The target is a post-transcriptional regulator from the Terrabacteria group.

Target sequence: MDFEFSSKEELYQRVKPALRAKAMELKRLGYSHIKENDVWNYLIETKWCKAHDLMLSDIVNDILRANNEKIDMYLKEKLNGDRTQYFDKNLEIL

Starting antibody Fv, numbered sequentially along each chain: VH: QVQLQQSGPELVRPGASVKMSCKASGYTSTYLPAHWVKQRPGQALEWIGMIAMYDGEITLNQKFRGKATLNVDKSSNTAYMQLSSLTSEDSAVYYCARRNFFYNYWGQGTTLTVSS VL: DIQMTQSPASLSASVGETVTITCRASENIRRRLTWYQQKQGKSPQLLVYNANNLGEGVPSRFSGSGSGTQFSLKINSLQPEDFGGYFCQHTRTKVYTFGGGTKLEVK

Co-folded model of the target and the binder:
Amino acid sequence: MDFEFSSKEELYQRVKPALRAKAMELKRLGYSHIKENDVWNYLIETKWCKAHDLMLSDIVNDILRANNEKIDMYLKEKLNGDRTQYFDKNLEIL
Amino acid sequence: QVQLQQSGPELVRPGASVKMSCKASGYTSTYLPAHWVKQRPGQALEWIGMIAMYDGEITLNQKFRGKATLNVDKSSNTAYMQLSSLTSEDSAVYYCARRNFFYNYWGQGTTLTVSS
Amino acid sequence: DIQMTQSPASLSASVGETVTITCRASENIRRRLTWYQQKQGKSPQLLVYNANNLGEGVPSRFSGSGSGTQFSLKINSLQPEDFGGYFCQHTRTKVYTFGGGTKLEVK
Repeated sequence: MDFEFSSKEELYQRVKPALRAKAMELKRLGYSHIKENDVWNYLIETKWCKAHDLMLSDIVNDILRANNEKIDMYLKEKLNGDRTQYFDKNLEIL
Repeated sequence: QVQLQQSGPELVRPGASVKMSCKASGYTSTYLPAHWVKQRPGQALEWIGMIAMYDGEITLNQKFRGKATLNVDKSSNTAYMQLSSLTSEDSAVYYCARRNFFYNYWGQGTTLTVSS
Repeated sequence: DIQMTQSPASLSASVGETVTITCRASENIRRRLTWYQQKQGKSPQLLVYNANNLGEGVPSRFSGSGSGTQFSLKINSLQPEDFGGYFCQHTRTKVYTFGGGTKLEVK
């Protein structure tokens, strides 16, 4: 049965427990600088940007299975390039 | 606010090629894929294809294979579409939209006129 | 490719009336349907995503419904600014087909 949500903000809140679990894994493994919204933005920009049909289970699985080193590389790339503009000027996304 | 600025109108001869651009400006939070849409005067919207800004991956409507070529410049947050072998059937407004599952922003359109 | 059949192609109505526009998909698209408004000479604007979610800033007099193959856009108590073009588009598969459009004109 298909899951539905009323907004992107509601979806974020529904998957927030998965984001929190991933952030705790990242902290335990030495990536304490990577926060919940960093995981979310990484997936939006690198994986979900191409998605045309997502189920809740797909989103939860993508969060929990995201590669920690790739998230870290994504953040380092954004810090060295457009990260200041991305985070400082567009924090309203979540 | 995200703003999409498309390149200006084009008047070209049949058989020529044209390249259009779509630049995102403002405080864009992600590198949203660029979608291209054709609309002839008084007619419906027609989806041409999309290109992912992050890695350049293209999905193209089969109708436009050989007609439309999509490219990106990630550093300038600009998407490009080239139309080749132009005919009068290609005269239309071409829209760029930056969208994914969650976001949906549109440019102002680029008018292409193909005349002899 | 999934075909989208939109009806009616044109519709005349008065301010204050309620109108309904429909889209039918040639196969199951679940709830992956988007509605756009396009005023004369302007680019499309998002109204409804995922069949029934209002876009940001869209007045509550707009509502979307449906799933599977049949979808509707309802506009309660039409306002002068609501006249113009309306389009549906599916986002279920890789080719994002549009419906043929509906022109909503003042009677």

All structures and binding outcomes here come from computation, not measurement.

## Round 1

Problem: Heavy-chain Phe101 packs against target Phe5, light-chain Asn53 hydrogen-bonds to the target backbone at Phe5 and Ser6, and light-chain Thr93 grazes target His52. True or false: heavy-chain F101V with light-chain N53D+T93D changes predicted binding very little.

Solution: False; predicted binding deteriorates sharply, and no reliable pose emerges. Adding two carboxylates near an acidic target surface may contribute. The starting design remains the template.

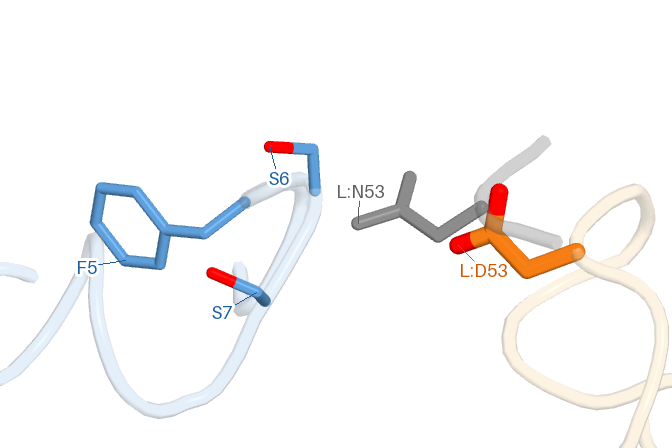
Light-chain N53D by target Phe5, Ser6 and Ser7, with the old side chain gray, the new orange and target residues blue. In every panel, a dashed line is a polar contact in that particular model; the text goes by what most predictions agree on, which may be fewer bonds.

## Round 2

Problem: Heavy-chain Ser29 has no lasting target contact. Does the S29F variant lose predicted affinity?

Solution: No, it gains substantially and becomes the template. Phe29 only brushes target Lys89, too little to explain the gain. The likelier cause is a shifted pose, in which heavy-chain Tyr54 reaches target Tyr74, and heavy-chain Phe101 trades target Phe5 for Met1 and Trp48.

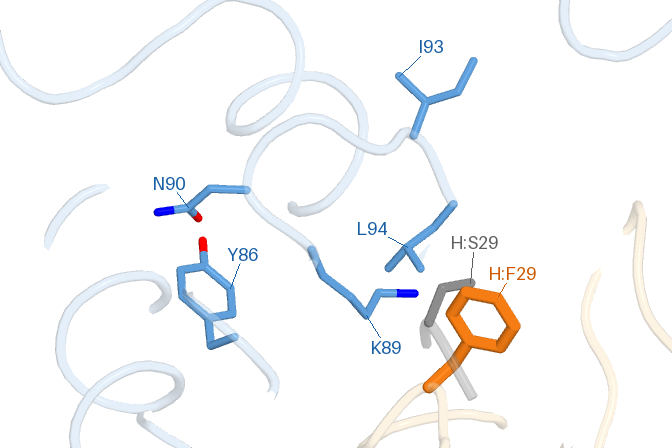
Heavy-chain S29F with target Tyr86, Lys89, Asn90, Ile93 and Leu94.

## Round 3

Problem: Heavy-chain Gly26 grazes target Gln85, and heavy-chain Tyr54 rests against target Thr46 and Tyr74. Determine whether predicted binding rises after G26S+Y54E.

Solution: No, it falls steeply. Ser26 still grazes Gln85, while Glu54 loses Tyr74 and scarcely reaches Thr46. A carboxylate probably substitutes poorly for a ring near target Glu45 and Glu77.

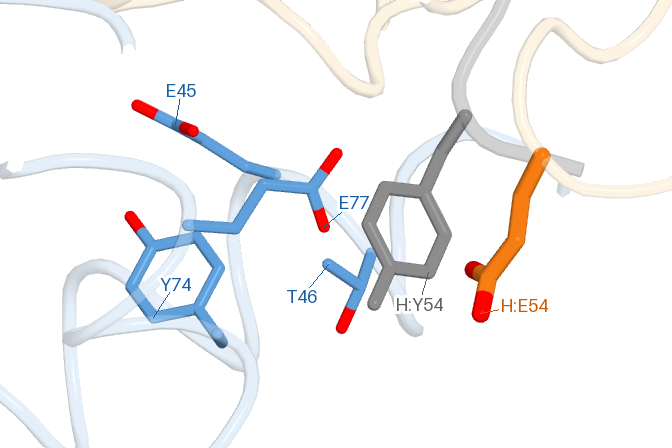
Heavy-chain Y54E with target Glu45, Thr46, Tyr74 and Glu77.

## Round 4

Problem: Light-chain Asn52 hydrogen-bonds to target Glu4, and light-chain Tyr96 both packs against and hydrogen-bonds to target His52. True or false: N52K+Y96F leaves predicted binding about level with the template.

Solution: False; predicted binding deteriorates. Lys52 gains a salt bridge to Glu4, but Phe96, lacking a hydroxyl, keeps only the packing. The new charge pair may not repay the lost hydrogen bond.

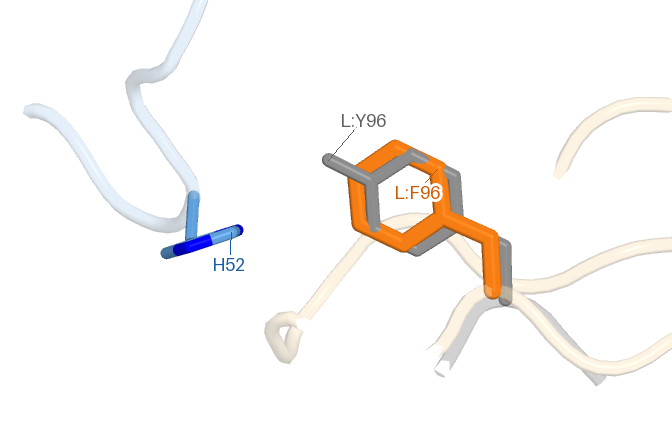
Light-chain Y96F beside target His52.

## Round 5

Problem: Heavy-chain Tyr31 lies against target Glu45, Tyr74 and Lys78. Light-chain Arg30 salt-bridges target Asp2 and Asp53, and light-chain Asn53 bonds to the target backbone at Phe5 and Ser6. Does heavy-chain Y31Q with light-chain R30T+N53Y lose predicted affinity?

Solution: Yes, much is lost, and the model finds no dependable pose. Giving up a ring, a positive charge and a backbone-binding amide together is probably too costly.

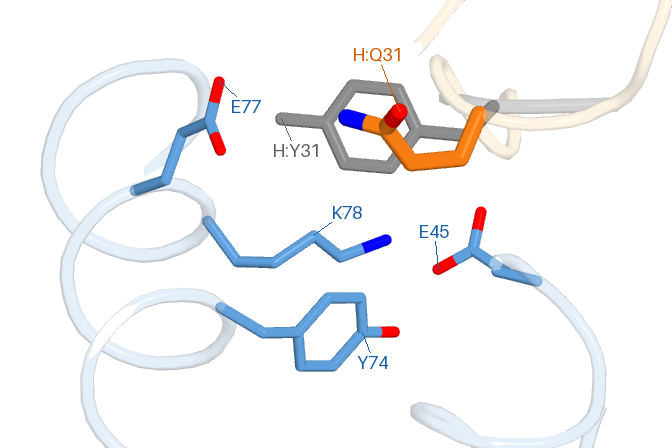
Heavy-chain Y31Q overlaid on the template pose, with target Glu45, Tyr74, Glu77 and Lys78.

## Round 6

Problem: Heavy-chain Arg99 makes no consistent target contact, and heavy-chain Tyr103 hydrogen-bonds to target Lys8. Determine whether predicted binding rises after R99M+Y103E.

Solution: No, it falls sharply. Glu103 salt-bridges Lys8 and Met99 stays out of contact, but the pose moves, and heavy-chain Phe101 loses target Met1 and Trp48. Either replacement might disturb the loop's shape.

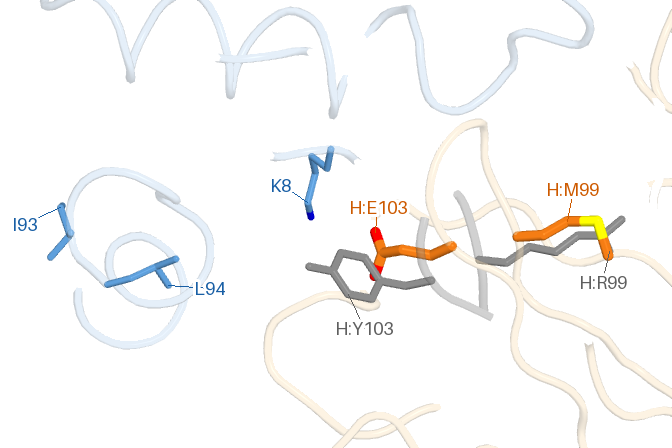
Heavy-chain R99M+Y103E with target Lys8, Ile93 and Leu94.

## Round 7

Problem: Heavy-chain Tyr31 contacts target Glu45, Tyr74 and Lys78, while heavy-chain Phe101 contacts target Met1, Trp48 and Leu54. True or false: Y31I+F101V barely alters predicted binding.

Solution: False; predicted binding deteriorates greatly. Ile31 packs only against target Ile44 and Glu45, and Val101 holds no lasting contact. These smaller, branched side chains apparently cannot cover what the rings do.

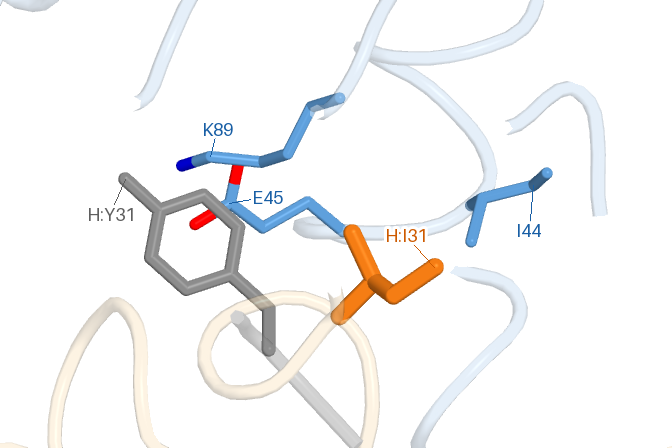
Heavy-chain Y31I, with the old binder overlaid on the new pose, near target Ile44, Glu45 and Lys89.

## Round 8

Problem: Heavy-chain Phe29 brushes target Lys89, light-chain Arg30 pairs with target Asp2 and Asp53, and light-chain Tyr96 hydrogen-bonds to target His52. Does heavy-chain F29L with light-chain R30Y+Y96R lose predicted affinity?

Solution: Yes, the loss is large, and no credible pose remains. Tyrosine cannot reproduce the Arg30 salt bridges, which is one possible cause among three.

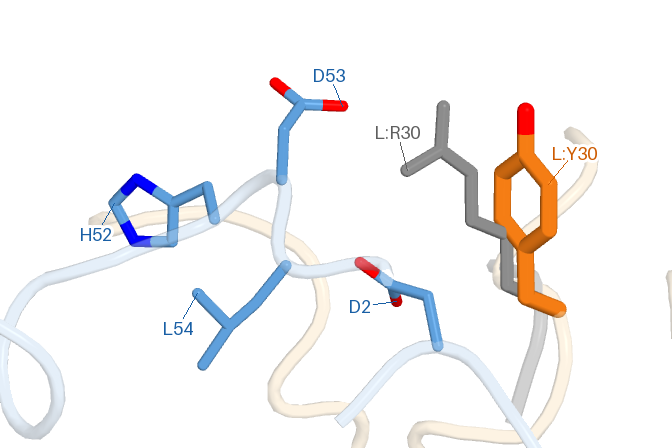
Light-chain R30Y overlaid on the template pose, with target Asp2, His52, Asp53 and Leu54.

## Round 9

Problem: Heavy-chain Glu57 salt-bridges target Lys50, and heavy-chain Phe102 nestles among target Met1, Phe5, Lys8, Trp40 and Ile44. Determine whether predicted binding rises after E57H+F102P.

Solution: No, it falls steeply, leaving the pose uncertain. Histidine removes the negative charge facing Lys50, and proline may distort the loop backbone.

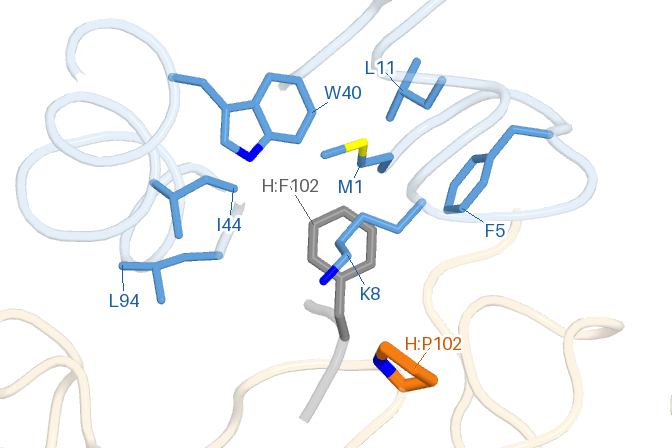
Heavy-chain F102P overlaid on the template pose, with target Met1, Phe5, Lys8, Leu11, Trp40, Ile44 and Leu94.

## Round 10

Problem: Light-chain Arg31 lies against target Phe3 and Glu4. True or false: R31L has little effect on predicted binding.

Solution: False; predicted binding deteriorates sharply. Leu31 keeps only Glu4, the pose shifts, and heavy-chain Phe101 and Phe102 lose target Trp48 and Trp40, respectively. Arginine's reach and charge probably help position the binder on this acidic stretch.

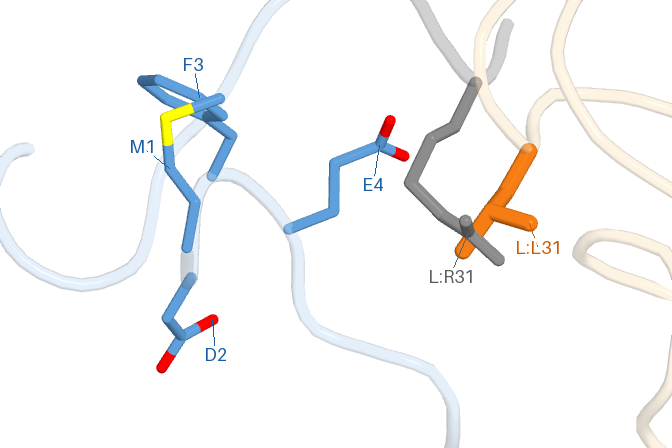
Light-chain R31L with target Met1, Asp2, Phe3 and Glu4.

## Round 11

Problem: Heavy-chain Tyr31 packs against target Glu45, Tyr74 and Lys78, and its backbone bonds to Glu45. Light-chain Thr91 grazes target His52. Does heavy-chain Y31F with light-chain T91S lose predicted affinity?

Solution: No, it gains affinity and becomes the template. Phe31 keeps the backbone bond and packs against target Tyr74, Glu77 and Lys78. The Ser91 backbone bonds to His52, and heavy-chain Tyr54 gains a hydrogen bond to Glu77. Both trimmed side chains may allow a closer fit.

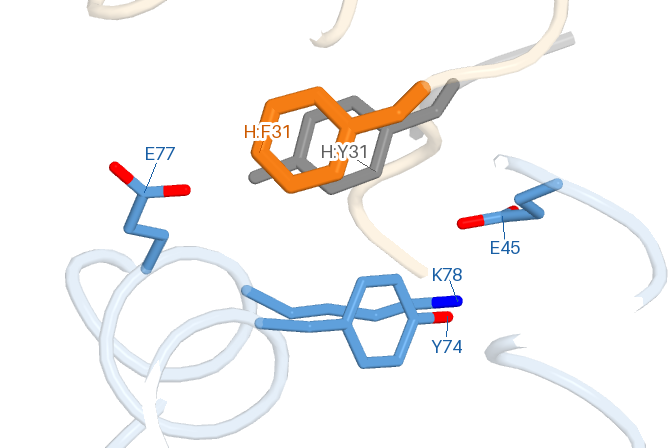
Heavy-chain Y31F with target Glu45, Tyr74, Glu77 and Lys78.

## Round 12

Problem: Heavy-chain Thr30 hydrogen-bonds to target Glu45, heavy-chain Phe102 packs against target Phe5, Lys8 and Trp40, and light-chain Lys94 skims target His52. Determine whether predicted binding rises after heavy-chain T30K+F102D with light-chain K94H.

Solution: Yes, it rises, and this variant becomes the template. In a shifted pose, Lys30 packs against target Lys78 and hydrogen-bonds to target Asn80 and the Glu77 backbone. Asp102 salt-bridges Lys8, despite nearby target Glu9, while His94 still skims His52. The new polar links plausibly outweigh the lost ring, though no replacement is tested alone.

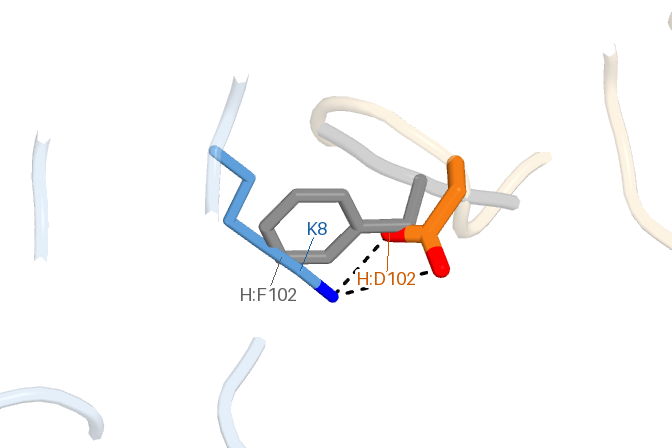
Heavy-chain F102D beside target Lys8, with the old binder overlaid on the new pose.

## Round 13

Problem: Heavy-chain Leu32 contacts target Glu45, heavy-chain Asp102 pairs with target Lys8, and light-chain Arg92 salt-bridges target Asp2 and Asp53. True or false: heavy-chain L32Y+D102S with light-chain R92Y changes predicted binding very little.

Solution: False; predicted binding deteriorates greatly, with no trustworthy pose. Removing salt-bridging residues from both chains is a likely cause, and the bulkier Tyr32 may also contribute.

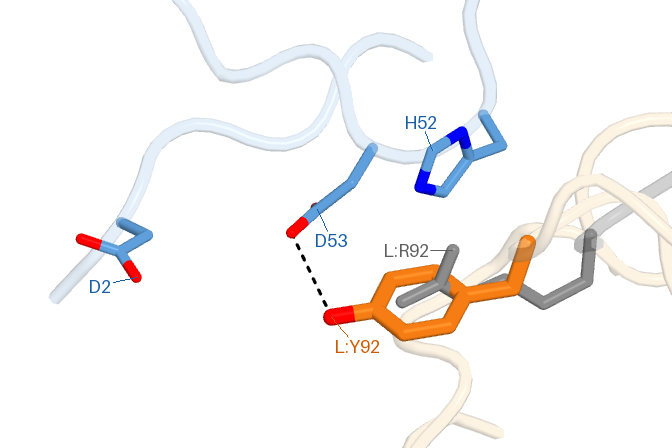
Light-chain R92Y with target Asp2, His52 and Asp53.

## Round 14

Problem: Heavy-chain Tyr54 packs against target Thr46, Tyr74 and Glu77, and hydrogen-bonds to Glu77. Does the Y54T variant lose predicted affinity?

Solution: Yes, this single replacement costs a great deal, and no reliable pose is found. Threonine retains a hydroxyl but is probably too short to span these residues.

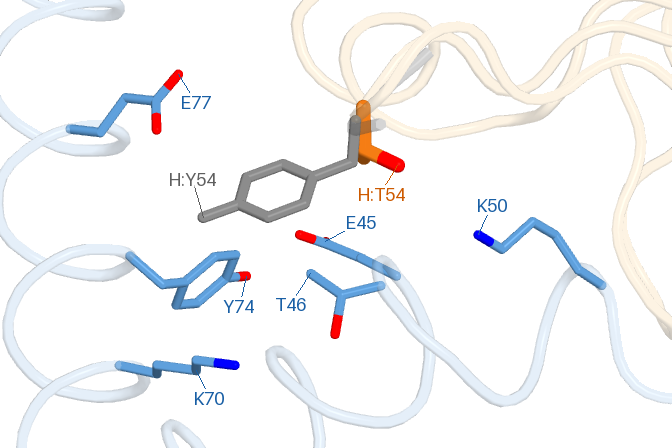
Heavy-chain Y54T with target Glu45, Thr46, Lys50, Lys70, Tyr74 and Glu77.

## Round 15

Problem: Heavy-chain Phe31 sits against target Glu45, Tyr74, Glu77 and Lys78. Determine whether predicted binding rises after F31Y.

Solution: No, it falls sharply. Tyr31 loses the Glu77 packing, heavy-chain Lys30 loses its bonds to target Glu77 and Asn80, and heavy-chain Tyr27 leaves target Leu79. The added hydroxyl seems to unsettle the surrounding loop, suggesting that Phe31 also contributes to the gain in round 11.

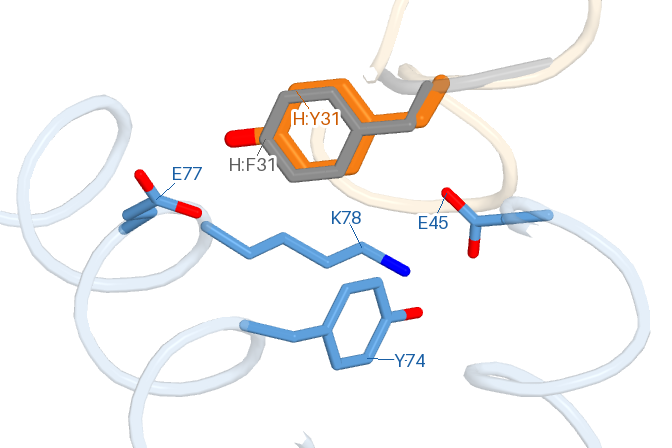
Heavy-chain F31Y with target Glu45, Tyr74, Glu77 and Lys78.

## What the target wants

The best design comes from round 12 and carries heavy-chain S29F+T30K+Y31F+F102D with light-chain T91S+K94H. It has a confidently modelled interface and is predicted to bind far better than the starting design.

Final sequences: VH: QVQLQQSGPELVRPGASVKMSCKASGYTFKFLPAHWVKQRPGQALEWIGMIAMYDGEITLNQKFRGKATLNVDKSSNTAYMQLSSLTSEDSAVYYCARRNFDYNYWGQGTTLTVSS VL: DIQMTQSPASLSASVGETVTITCRASENIRRRLTWYQQKQGKSPQLLVYNANNLGEGVPSRFSGSGSGTQFSLKINSLQPEDFGGYFCQHSRTHVYTFGGGTKLEVK

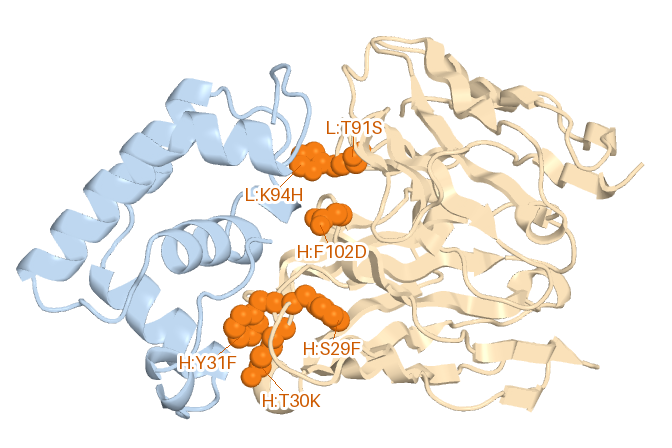
The final complex, with the target pale blue, the binder pale orange and side chains that differ from the start as orange spheres.

The predictions favor aromatic rings against the target's helical surface around Glu45, Thr46, Tyr74, Glu77 and Lys78: phenylalanine at heavy-chain 31 and tyrosine at heavy-chain 54. They also favor heavy-chain Phe29, which appears to act through the pose. Light-chain Arg31 suits the acidic stretch around target Glu4. Each of these has support from a single replacement.

Less certainly, because the evidence comes from combined replacements, they favor light-chain Arg30 and Arg92 facing target Asp2, Glu4 and Asp53, light-chain Asn53 along the backbone at target Ser6, and light-chain Tyr96 at target His52. On the heavy-chain side, they favor Lys30 reaching target Asn80, Glu57 opposite target Lys50, and Phe101 and Asp102 beside target Phe5 and Lys8.

The predictions argue against shrinking heavy-chain Tyr54 or Phe101, adding a hydroxyl to heavy-chain Phe31, or neutralizing those light-chain arginines. They also caution against counting on a new salt bridge when established contacts are lost along with it.